Tuning an antibody against an archaeal phosphoribosyltransferase domain

The target, a phosphoribosyltransferase domain-containing protein from unclassified Candidatus Altiarchaeales (possibly just one domain of it): MRKKITAKLKSWTGIREACDKIGGKIINSGYKPDIIIAVARGGLVPAMNLSDILGIKDLVSIQVEHWGKTAEKDAKAKLKYNIDIFLPGRKVLIADDISDTGESFEVACEFIKNLNPGEIKTAAIHYVKTSRFKPDFYAETVDRTDEFIWIVYPWNIIEDTINLIEKLNISYSDTNKIKRELKENYGFIVDEKTLEKITAEMRRRC

The starting antibody Fv: VH: QVQLQQPGAEVVKPGASVRLSCKASGYTFAKRLMNWVKQRPGQGLEWIGNIHPRYSYVNHNEKFKSKATLTADTSSSTAYMQLSSLTSDDSAVYYCARTDPPLLALDYWGQGTTLTVSS VL: DVQMTQSPASLSVSVGETVTITCRASENVRISLAWYQQKQGKSPQLLVYAVDSLAAGVPSRFSGSGSGTQYSLKINSLQSEDFGSYYCQHAYGGKFTFGSGTKLEIK

This is the structural model for those sequences.
Amino acid sequence: MRKKITAKLKSWTGIREACDKIGGKIINSGYKPDIIIAVARGGLVPAMNLSDILGIKDLVSIQVEHWGKTAEKDAKAKLKYNIDIFLPGRKVLIADDISDTGESFEVACEFIKNLNPGEIKTAAIHYVKTSRFKPDFYAETVDRTDEFIWIVYPWNIIEDTINLIEKLNISYSDTNKIKRELKENYGFIVDEKTLEKITAEMRRRC
Amino acid sequence: QVQLQQPGAEVVKPGASVRLSCKASGYTFAKRLMNWVKQRPGQGLEWIGNIHPRYSYVNHNEKFKSKATLTADTSSSTAYMQLSSLTSDDSAVYYCARTDPPLLALDYWGQGTTLTVSS
Amino acid sequence: DVQMTQSPASLSVSVGETVTITCRASENVRISLAWYQQKQGKSPQLLVYAVDSLAAGVPSRFSGSGSGTQYSLKINSLQSEDFGSYYCQHAYGGKFTFGSGTKLEIK
């Protein structure tokens, strides 16, 4: 039983609107964070937007590195770099783009708890319903019961589109064919100018 | 080349206090938690507490909160643990050990100081 | 506080055997499970971190595994220098907890 893949491209405007929704939820909850921690890389975008929306100027990033032999289900992850920051007594908001398996949030929360914060809450743009980690605040849920929904964020469009093209196993030289096949196989609509940049990058990597 | 230097032995009388030292080199002392660990003869490892040298923030195992006082001197890169009201139960080897925050583990250990509380 | 129960407490084995030591946590442990080796009369040394990652210089005959509340350290083809005590460790809230230890003795 193979699930159909549906790729959904998100716009920068749509991302800001999602962050406004998350910010509203945080304000309405009464939670007043005094520092935002972005889980790099994808968490940088919602963290920056929430920094603006909530008026929180203290923002740092951490990077979670995934490695080990159990990468798909029980992937091992750790903080990539040391961080020297004072968190005792502070109200922390941890932001990422998506809670997919939930592992990045689990790792980030465990690490930050070891810096003795006063309180931790979490935010993501998307919450996949099967994730092991439900963020305290999110804009949308993703339901993968009937099909695999692949969220393509604007900051991942090159890499994600290359991966989708490679799954089709077709020639890079015919941009019109690639565009048609992405739409037919994944419902993925990308403009020709963007696709030309992506295929040029694929050729440069070869 | 990370090194944590501890005195080899200390002998003290019951009821006294002692200050154990741990001199660090080969890394930025102020940026890493320094831990203290107790091991009685023939027994396991027991975490006492740690200190963040830059911020002087201390975490204690509650068992040791009244027994051990942790301090640090960033100018000399030295961590200290003062043990008060010494009894024979305090006779043990005491290690200092550095936390590696990305690993959440104690990556470098001192040689240990053997404390003997004896009349 | 997470309690760490380690088994066996001691084990007599011969060189060349394969050994498995277990550590059971009272709560789900995610990323902060480490293993230490302590040879008689010496300081403990970090052996495994993040459940299954070998510290620098540690031979590949050592391996860590586990998830949730149960974790294991495996030593394949035990060598004479592997005898000593082994401790698991968890970190939570800036605090550390050691397991009770496993003494590995030559048979």

The site combined a stretch of strand and loop, running from target K76 to P88, with a helix running from E106 to L115. Nearby W67 and N116 sat in loops. The surface mixed hydrophobic residues such as L79, F86 and F111 with charged ones such as K78, D84, E110 and K113.

All structures and changes in binding described here were computed, and none was checked by experiment. A script chose the substitutions, and each round was compared with the baseline, the best design up to that point. Residues are numbered sequentially along each chain, rather than by an antibody numbering scheme.

1. The first round combined heavy-chain N59S with light-chain S53R and Y92E. N59 had hydrogen-bonded to target N116, S53 had rested against W67, and the backbone of Y92 had hydrogen-bonded to N114. Predicted affinity was far lower, and the starting design stayed. The variant could not be placed reliably on the target, so there were no new contacts to explain the drop.

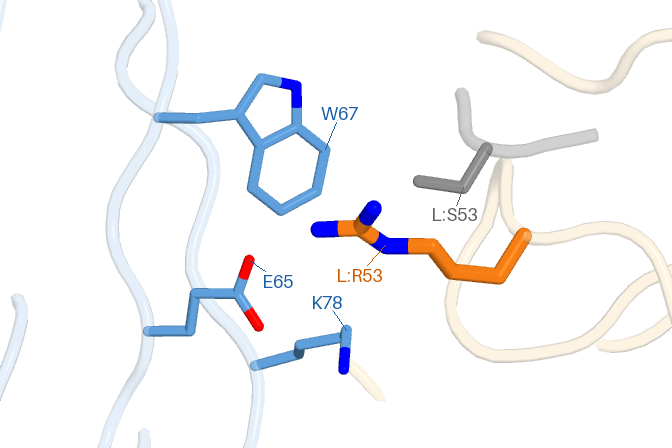
Light-chain S53R near target E65, W67 and K78, with the old side chain in gray, the new one in orange and target residues in blue. Throughout, dashed lines are the polar contacts of just the one model drawn; only those that persist from model to model count as bonds in the text.

2. Heavy-chain P102L was paired with light-chain A50L. The proline, in CDR-H3, had lain against target L79, Y81 and N82, while the alanine, in CDR-L2, had no consistent contact. Predicted affinity rose, and this pair entered the baseline. L102 kept the proline's partners and added K80, and L50 reached K78 and F111. Light-chain I31 also met F111 but lost its backbone hydrogen bond to E110, while heavy-chain P101 lost touch with F111. The longer side chains probably buried more nonpolar surface, though their separate contributions were unknown.

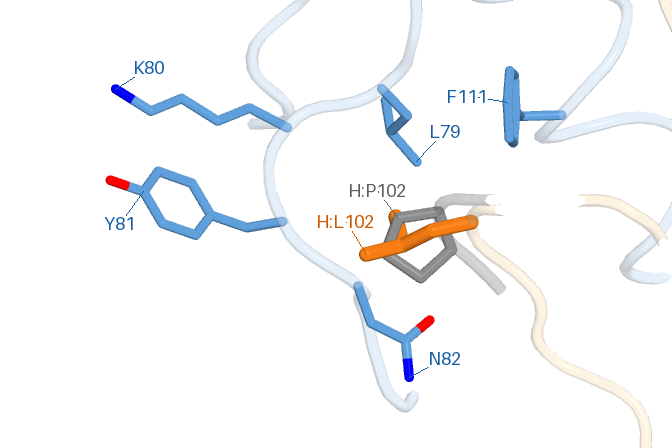
Heavy-chain P102L with target L79, K80, Y81, N82 and F111.

3. Next came light-chain L50A and Y92D. L50 had contacted target K78 and F111, and Y92 had made its backbone hydrogen bond to N114. The variant had lower predicted affinity and was dropped. D92 formed a salt bridge with K113, and light-chain I31 regained its bond to E110. However, A50 made no lasting contact, and both I31 and heavy-chain L104 came away from F111. Lost hydrophobic packing may have outweighed the polar gains.

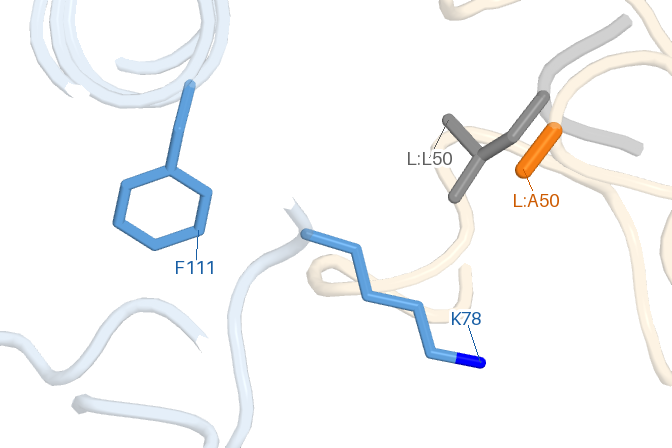
Light-chain L50A with target K78 and F111.

4. Heavy-chain R54K altered a CDR-H2 residue that had formed a salt bridge with target D84. Predicted affinity was about the same, so the baseline kept arginine. Lysine made the same bridge, suggesting that either positive side chain could serve. Elsewhere, light-chain R30 came close to the like-charged target R132.

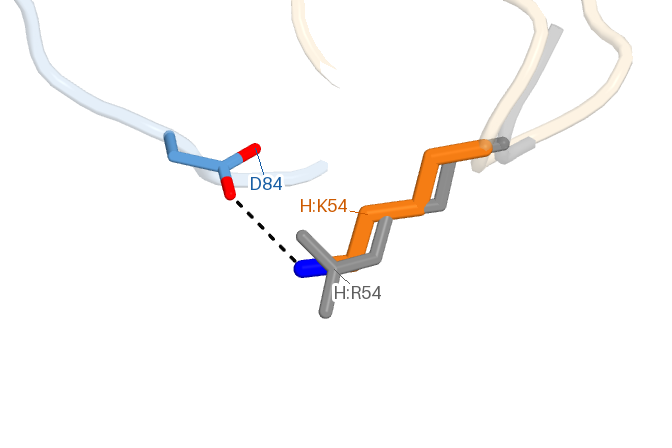
Heavy-chain R54K with target D84.

5. Heavy-chain Y55N replaced the neighboring tyrosine, which had leaned on target I85 and F86. This brought a large fall in predicted affinity, and the tyrosine stayed. N55 still touched F86 and hydrogen-bonded to the backbone of P88, but it no longer reached I85. The surrounding contacts shifted too: heavy-chain H52 met F86 and P88, R54 met F86, and both K31 and R54 lost D84. The broad aromatic ring probably covered this hydrophobic patch, and held the loop in position, in a way a small amide could not.

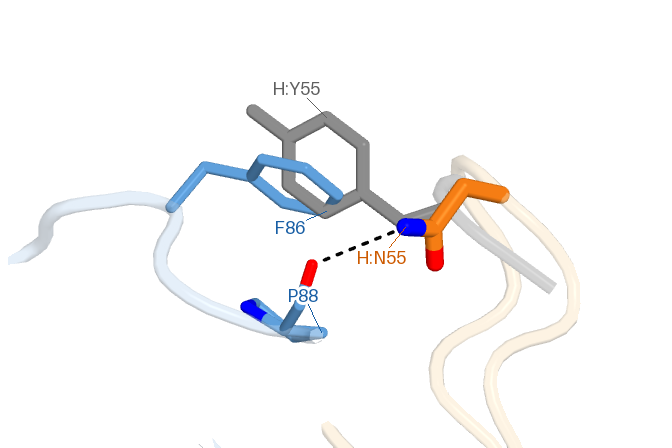
Heavy-chain Y55N with target F86 and P88, the old binder overlaid on the new pose.

6. Light-chain L50N and S53Y both lay in CDR-L2. L50 had sat against target K78 and F111, while S53 had no regular partner in this baseline. Predicted affinity came out far lower, and neither was kept. Y53 contacted W67 and K78 and hydrogen-bonded to W67, and light-chain S32 gained a bond to E110. But N50 only grazed K76 and K78, and light-chain I31 and heavy-chain L104 again lost F111. As in round 3, the new polar contacts did not seem to repay that loss.

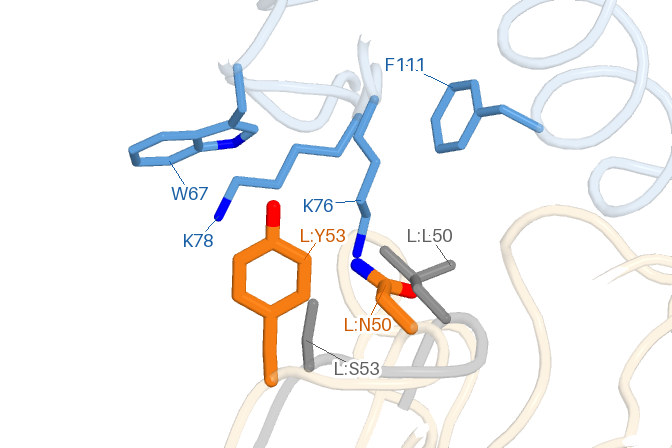
Light-chain L50N and S53Y with target W67, K76, K78 and F111.

7. This round joined heavy-chain R54K to light-chain I31L and A91I. R54 had paired with target D84, I31 had nestled against V107, E110 and F111, and A91 had just brushed E110 and N114. Predicted affinity was lower, leaving the baseline in place. K54 kept the salt bridge, I91 pressed against N114, and light-chain S32 and Y92 picked up E110 and K113, respectively. However, L31 retained only E110, and heavy-chain L104 lost F111 and N114. Leucine branches differently from isoleucine and may have fitted the helix less well, although that change was not isolated.

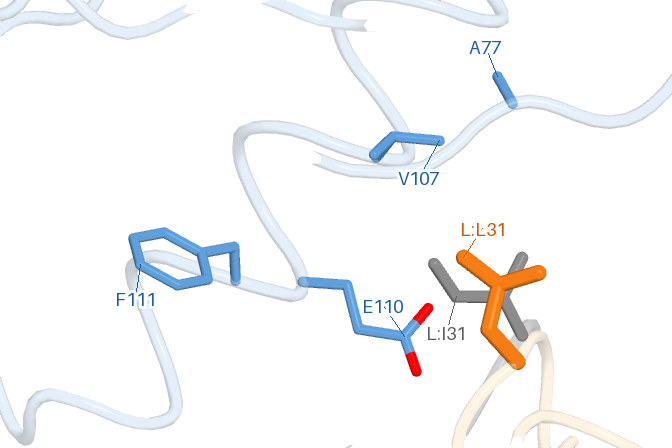
Light-chain I31L with target A77, V107, E110 and F111.

8. Heavy-chain L102E was tried with light-chain L50I and S53D. L102 had lain along target L79 through N82, L50 had touched K78 and F111, and S53 had no stable contact. The baseline held, as predicted affinity dropped sharply. No trustworthy pose emerged. Burying a charged glutamate beside L79 and Y81 could have been costly, but the other substitutions might also have been responsible.

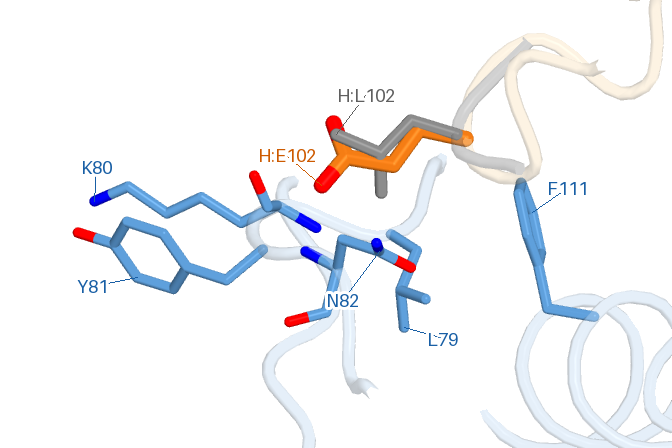
Heavy-chain L102E with target L79, K80, Y81, N82 and F111, the variant overlaid on the earlier design's pose.

9. Heavy-chain P101Y changed a CDR-H3 proline whose only contact in the baseline was target N82. Predicted affinity was higher, and Y101 was carried forward. The tyrosine kept N82, reached L79, I83, F111 and L115, and hydrogen-bonded to the backbone of F111. Made alone, this substitution could take the credit. Its ring likely filled hydrophobic space between the strand and the helix, with the hydrogen bond helping to anchor it.

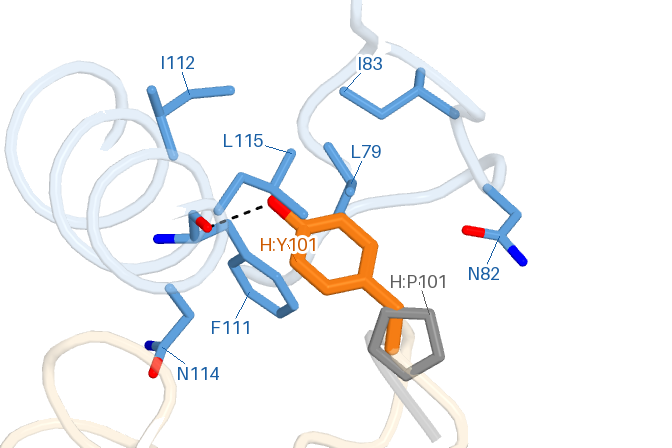
Heavy-chain P101Y with target L79, N82, I83, F111, I112, N114 and L115.

10. Heavy-chain R54K was tested on the new baseline, where the arginine still paired with target D84. Predicted affinity was essentially unchanged, and R54 remained. Lysine preserved the salt bridge, and heavy-chain Y55 gained a hydrogen bond to D84 without evident benefit. The charge seemed to matter more than the group carrying it.

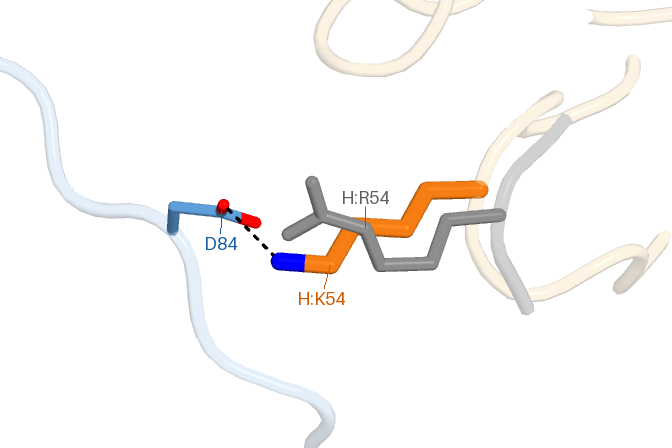
Heavy-chain R54K with target D84.

11. Heavy-chain D100E accompanied light-chain A91I and Y92D. D100 had no persistent contact, A91 had only skimmed target N114, and Y92 had bonded to N114 through its backbone. With higher predicted affinity, this design became the baseline. E100 hydrogen-bonded to N82, plausibly thanks to its extra length. I91 settled against N114, and D92 formed a salt bridge with K113, while light-chain S32 lost a backbone bond to E110. Both light-chain substitutions had appeared in rejected variants, so their earlier companions may have masked a benefit, or E100 may have supplied the gain.

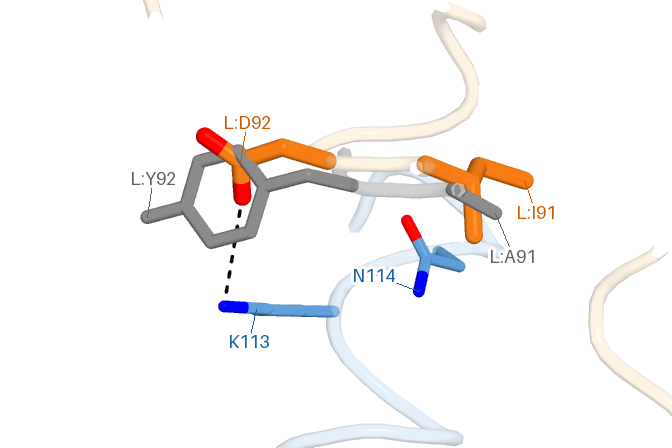
Light-chain Y92D and A91I with target K113 and N114.

12. Light-chain L50A and D92Y restored the starting residues at both positions. L50 had been touching target K78, and D92 had been paired with K113. Predicted affinity fell, and the reversions were discarded. A50 had no steady partner, and Y92 lay against K113 without a salt bridge, although light-chain S32 gained a hydrogen bond to E110. Together with round 3, this suggested that leucine mattered at position 50, since variants with alanine there lost ground whichever way position 92 changed.

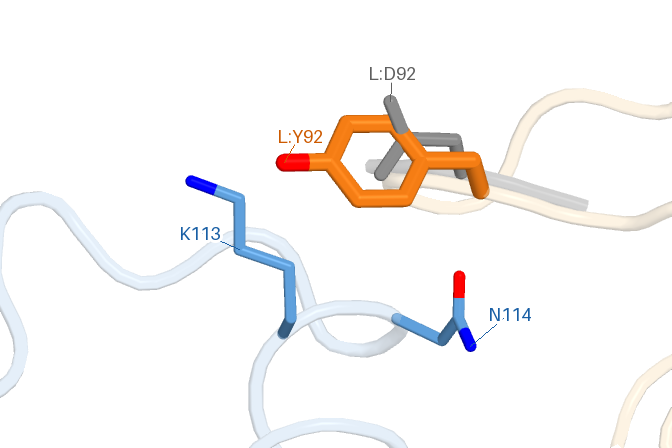
Light-chain D92Y with target K113 and N114.

13. Heavy-chain H52Y and light-chain S32K enlarged residues that had made only glancing contact with target D84 and E110, respectively. The result was a much lower predicted affinity, and the baseline stood. Lysine near E110 might have promised a salt bridge, but the complex could not be modelled with confidence. Crowding was one possible explanation, with no contacts to confirm it.

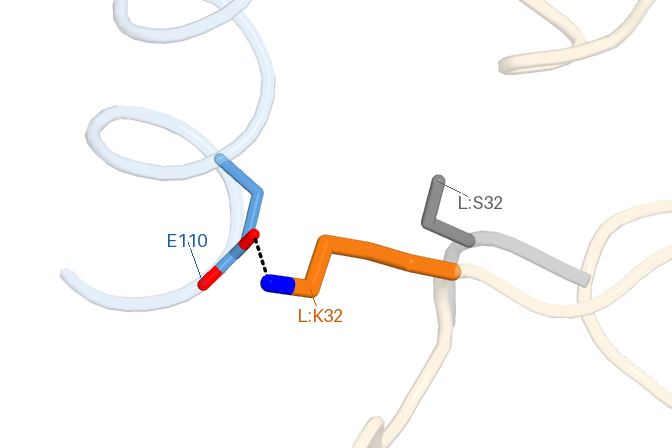
Light-chain S32K with target E110.

14. Light-chain L50V and I91H replaced side chains that had rested on target K78 and N114, respectively. Predicted affinity was far below that of the baseline, which was retained. Without a dependable pose, the cause remained open. Valine might have been too short to reach K78, or histidine's rigid, polar ring might have fitted poorly beside N114.

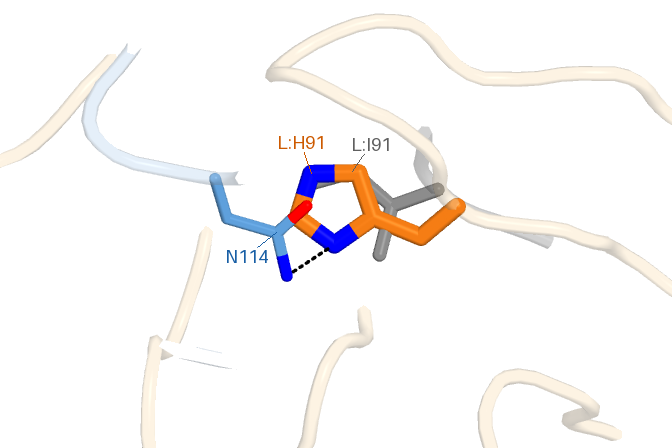
Light-chain I91H with target N114.

15. Heavy-chain Y55D was combined with light-chain G93L and G94K. Y55 had covered target I85 and F86. Both CDR-L3 glycines had made backbone hydrogen bonds to N114, and G93 had also bonded to N116. Predicted affinity fell steeply, and all three were rejected. The binding position was too uncertain to yield contacts. Removing the tyrosine had already been costly in round 5, and bulky replacements for the glycines may also have kept the loop's backbone from approaching the target.

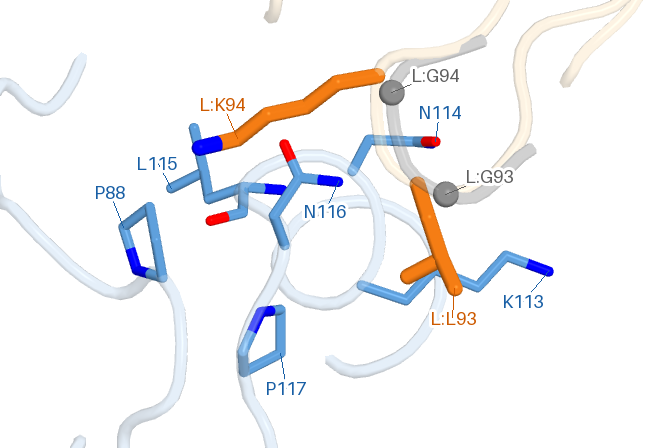
Light-chain G94K and G93L with target P88, K113, N114, L115, N116 and P117, the variant overlaid on the earlier design's pose.

The best design was the one from round 11, carrying heavy-chain D100E, P101Y and P102L and light-chain A50L, A91I and Y92D. Its predicted affinity was far higher than that of the starting antibody, and its interface was modelled with confidence.

Its sequence: VH: QVQLQQPGAEVVKPGASVRLSCKASGYTFAKRLMNWVKQRPGQGLEWIGNIHPRYSYVNHNEKFKSKATLTADTSSSTAYMQLSSLTSDDSAVYYCARTEYLLLALDYWGQGTTLTVSS VL: DVQMTQSPASLSVSVGETVTITCRASENVRISLAWYQQKQGKSPQLLVYLVDSLAAGVPSRFSGSGSGTQYSLKINSLQSEDFGSYYCQHIDGGKFTFGSGTKLEIK

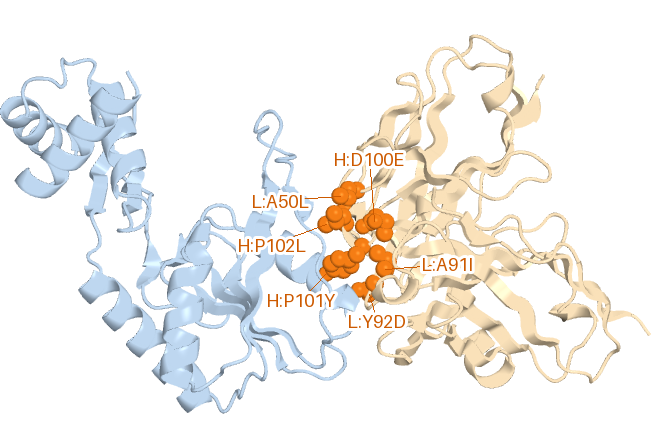
The whole final complex, with the target in pale blue, the binder in pale orange and side chains that differ from the start as orange spheres.

For this target, the predictions favored hydrophobic coverage around L79, I83, F111 and L115, with polar partners nearby. The clearest evidence was for tyrosine at heavy-chain 101, reaching into that cluster, and at heavy-chain 55, covering I85 and F86. Leucines at heavy-chain 102 and light-chain 50, and isoleucines at light-chain 31 and 91, were also favored, though tested only in combinations.

Among polar contacts, the predictions accepted arginine or lysine at heavy-chain 54, opposite target D84. The best design also placed glutamate at heavy-chain 100 for N82, aspartate at light-chain 92 for K113, and glycines at light-chain 93 and 94 for backbone bonds around N114. The predictions argued against swapping heavy-chain Y55 for a small polar residue and, less directly, against replacing light-chain L50, adding bulk at the glycines, or giving up contact with target F111 in exchange for polar bonds elsewhere.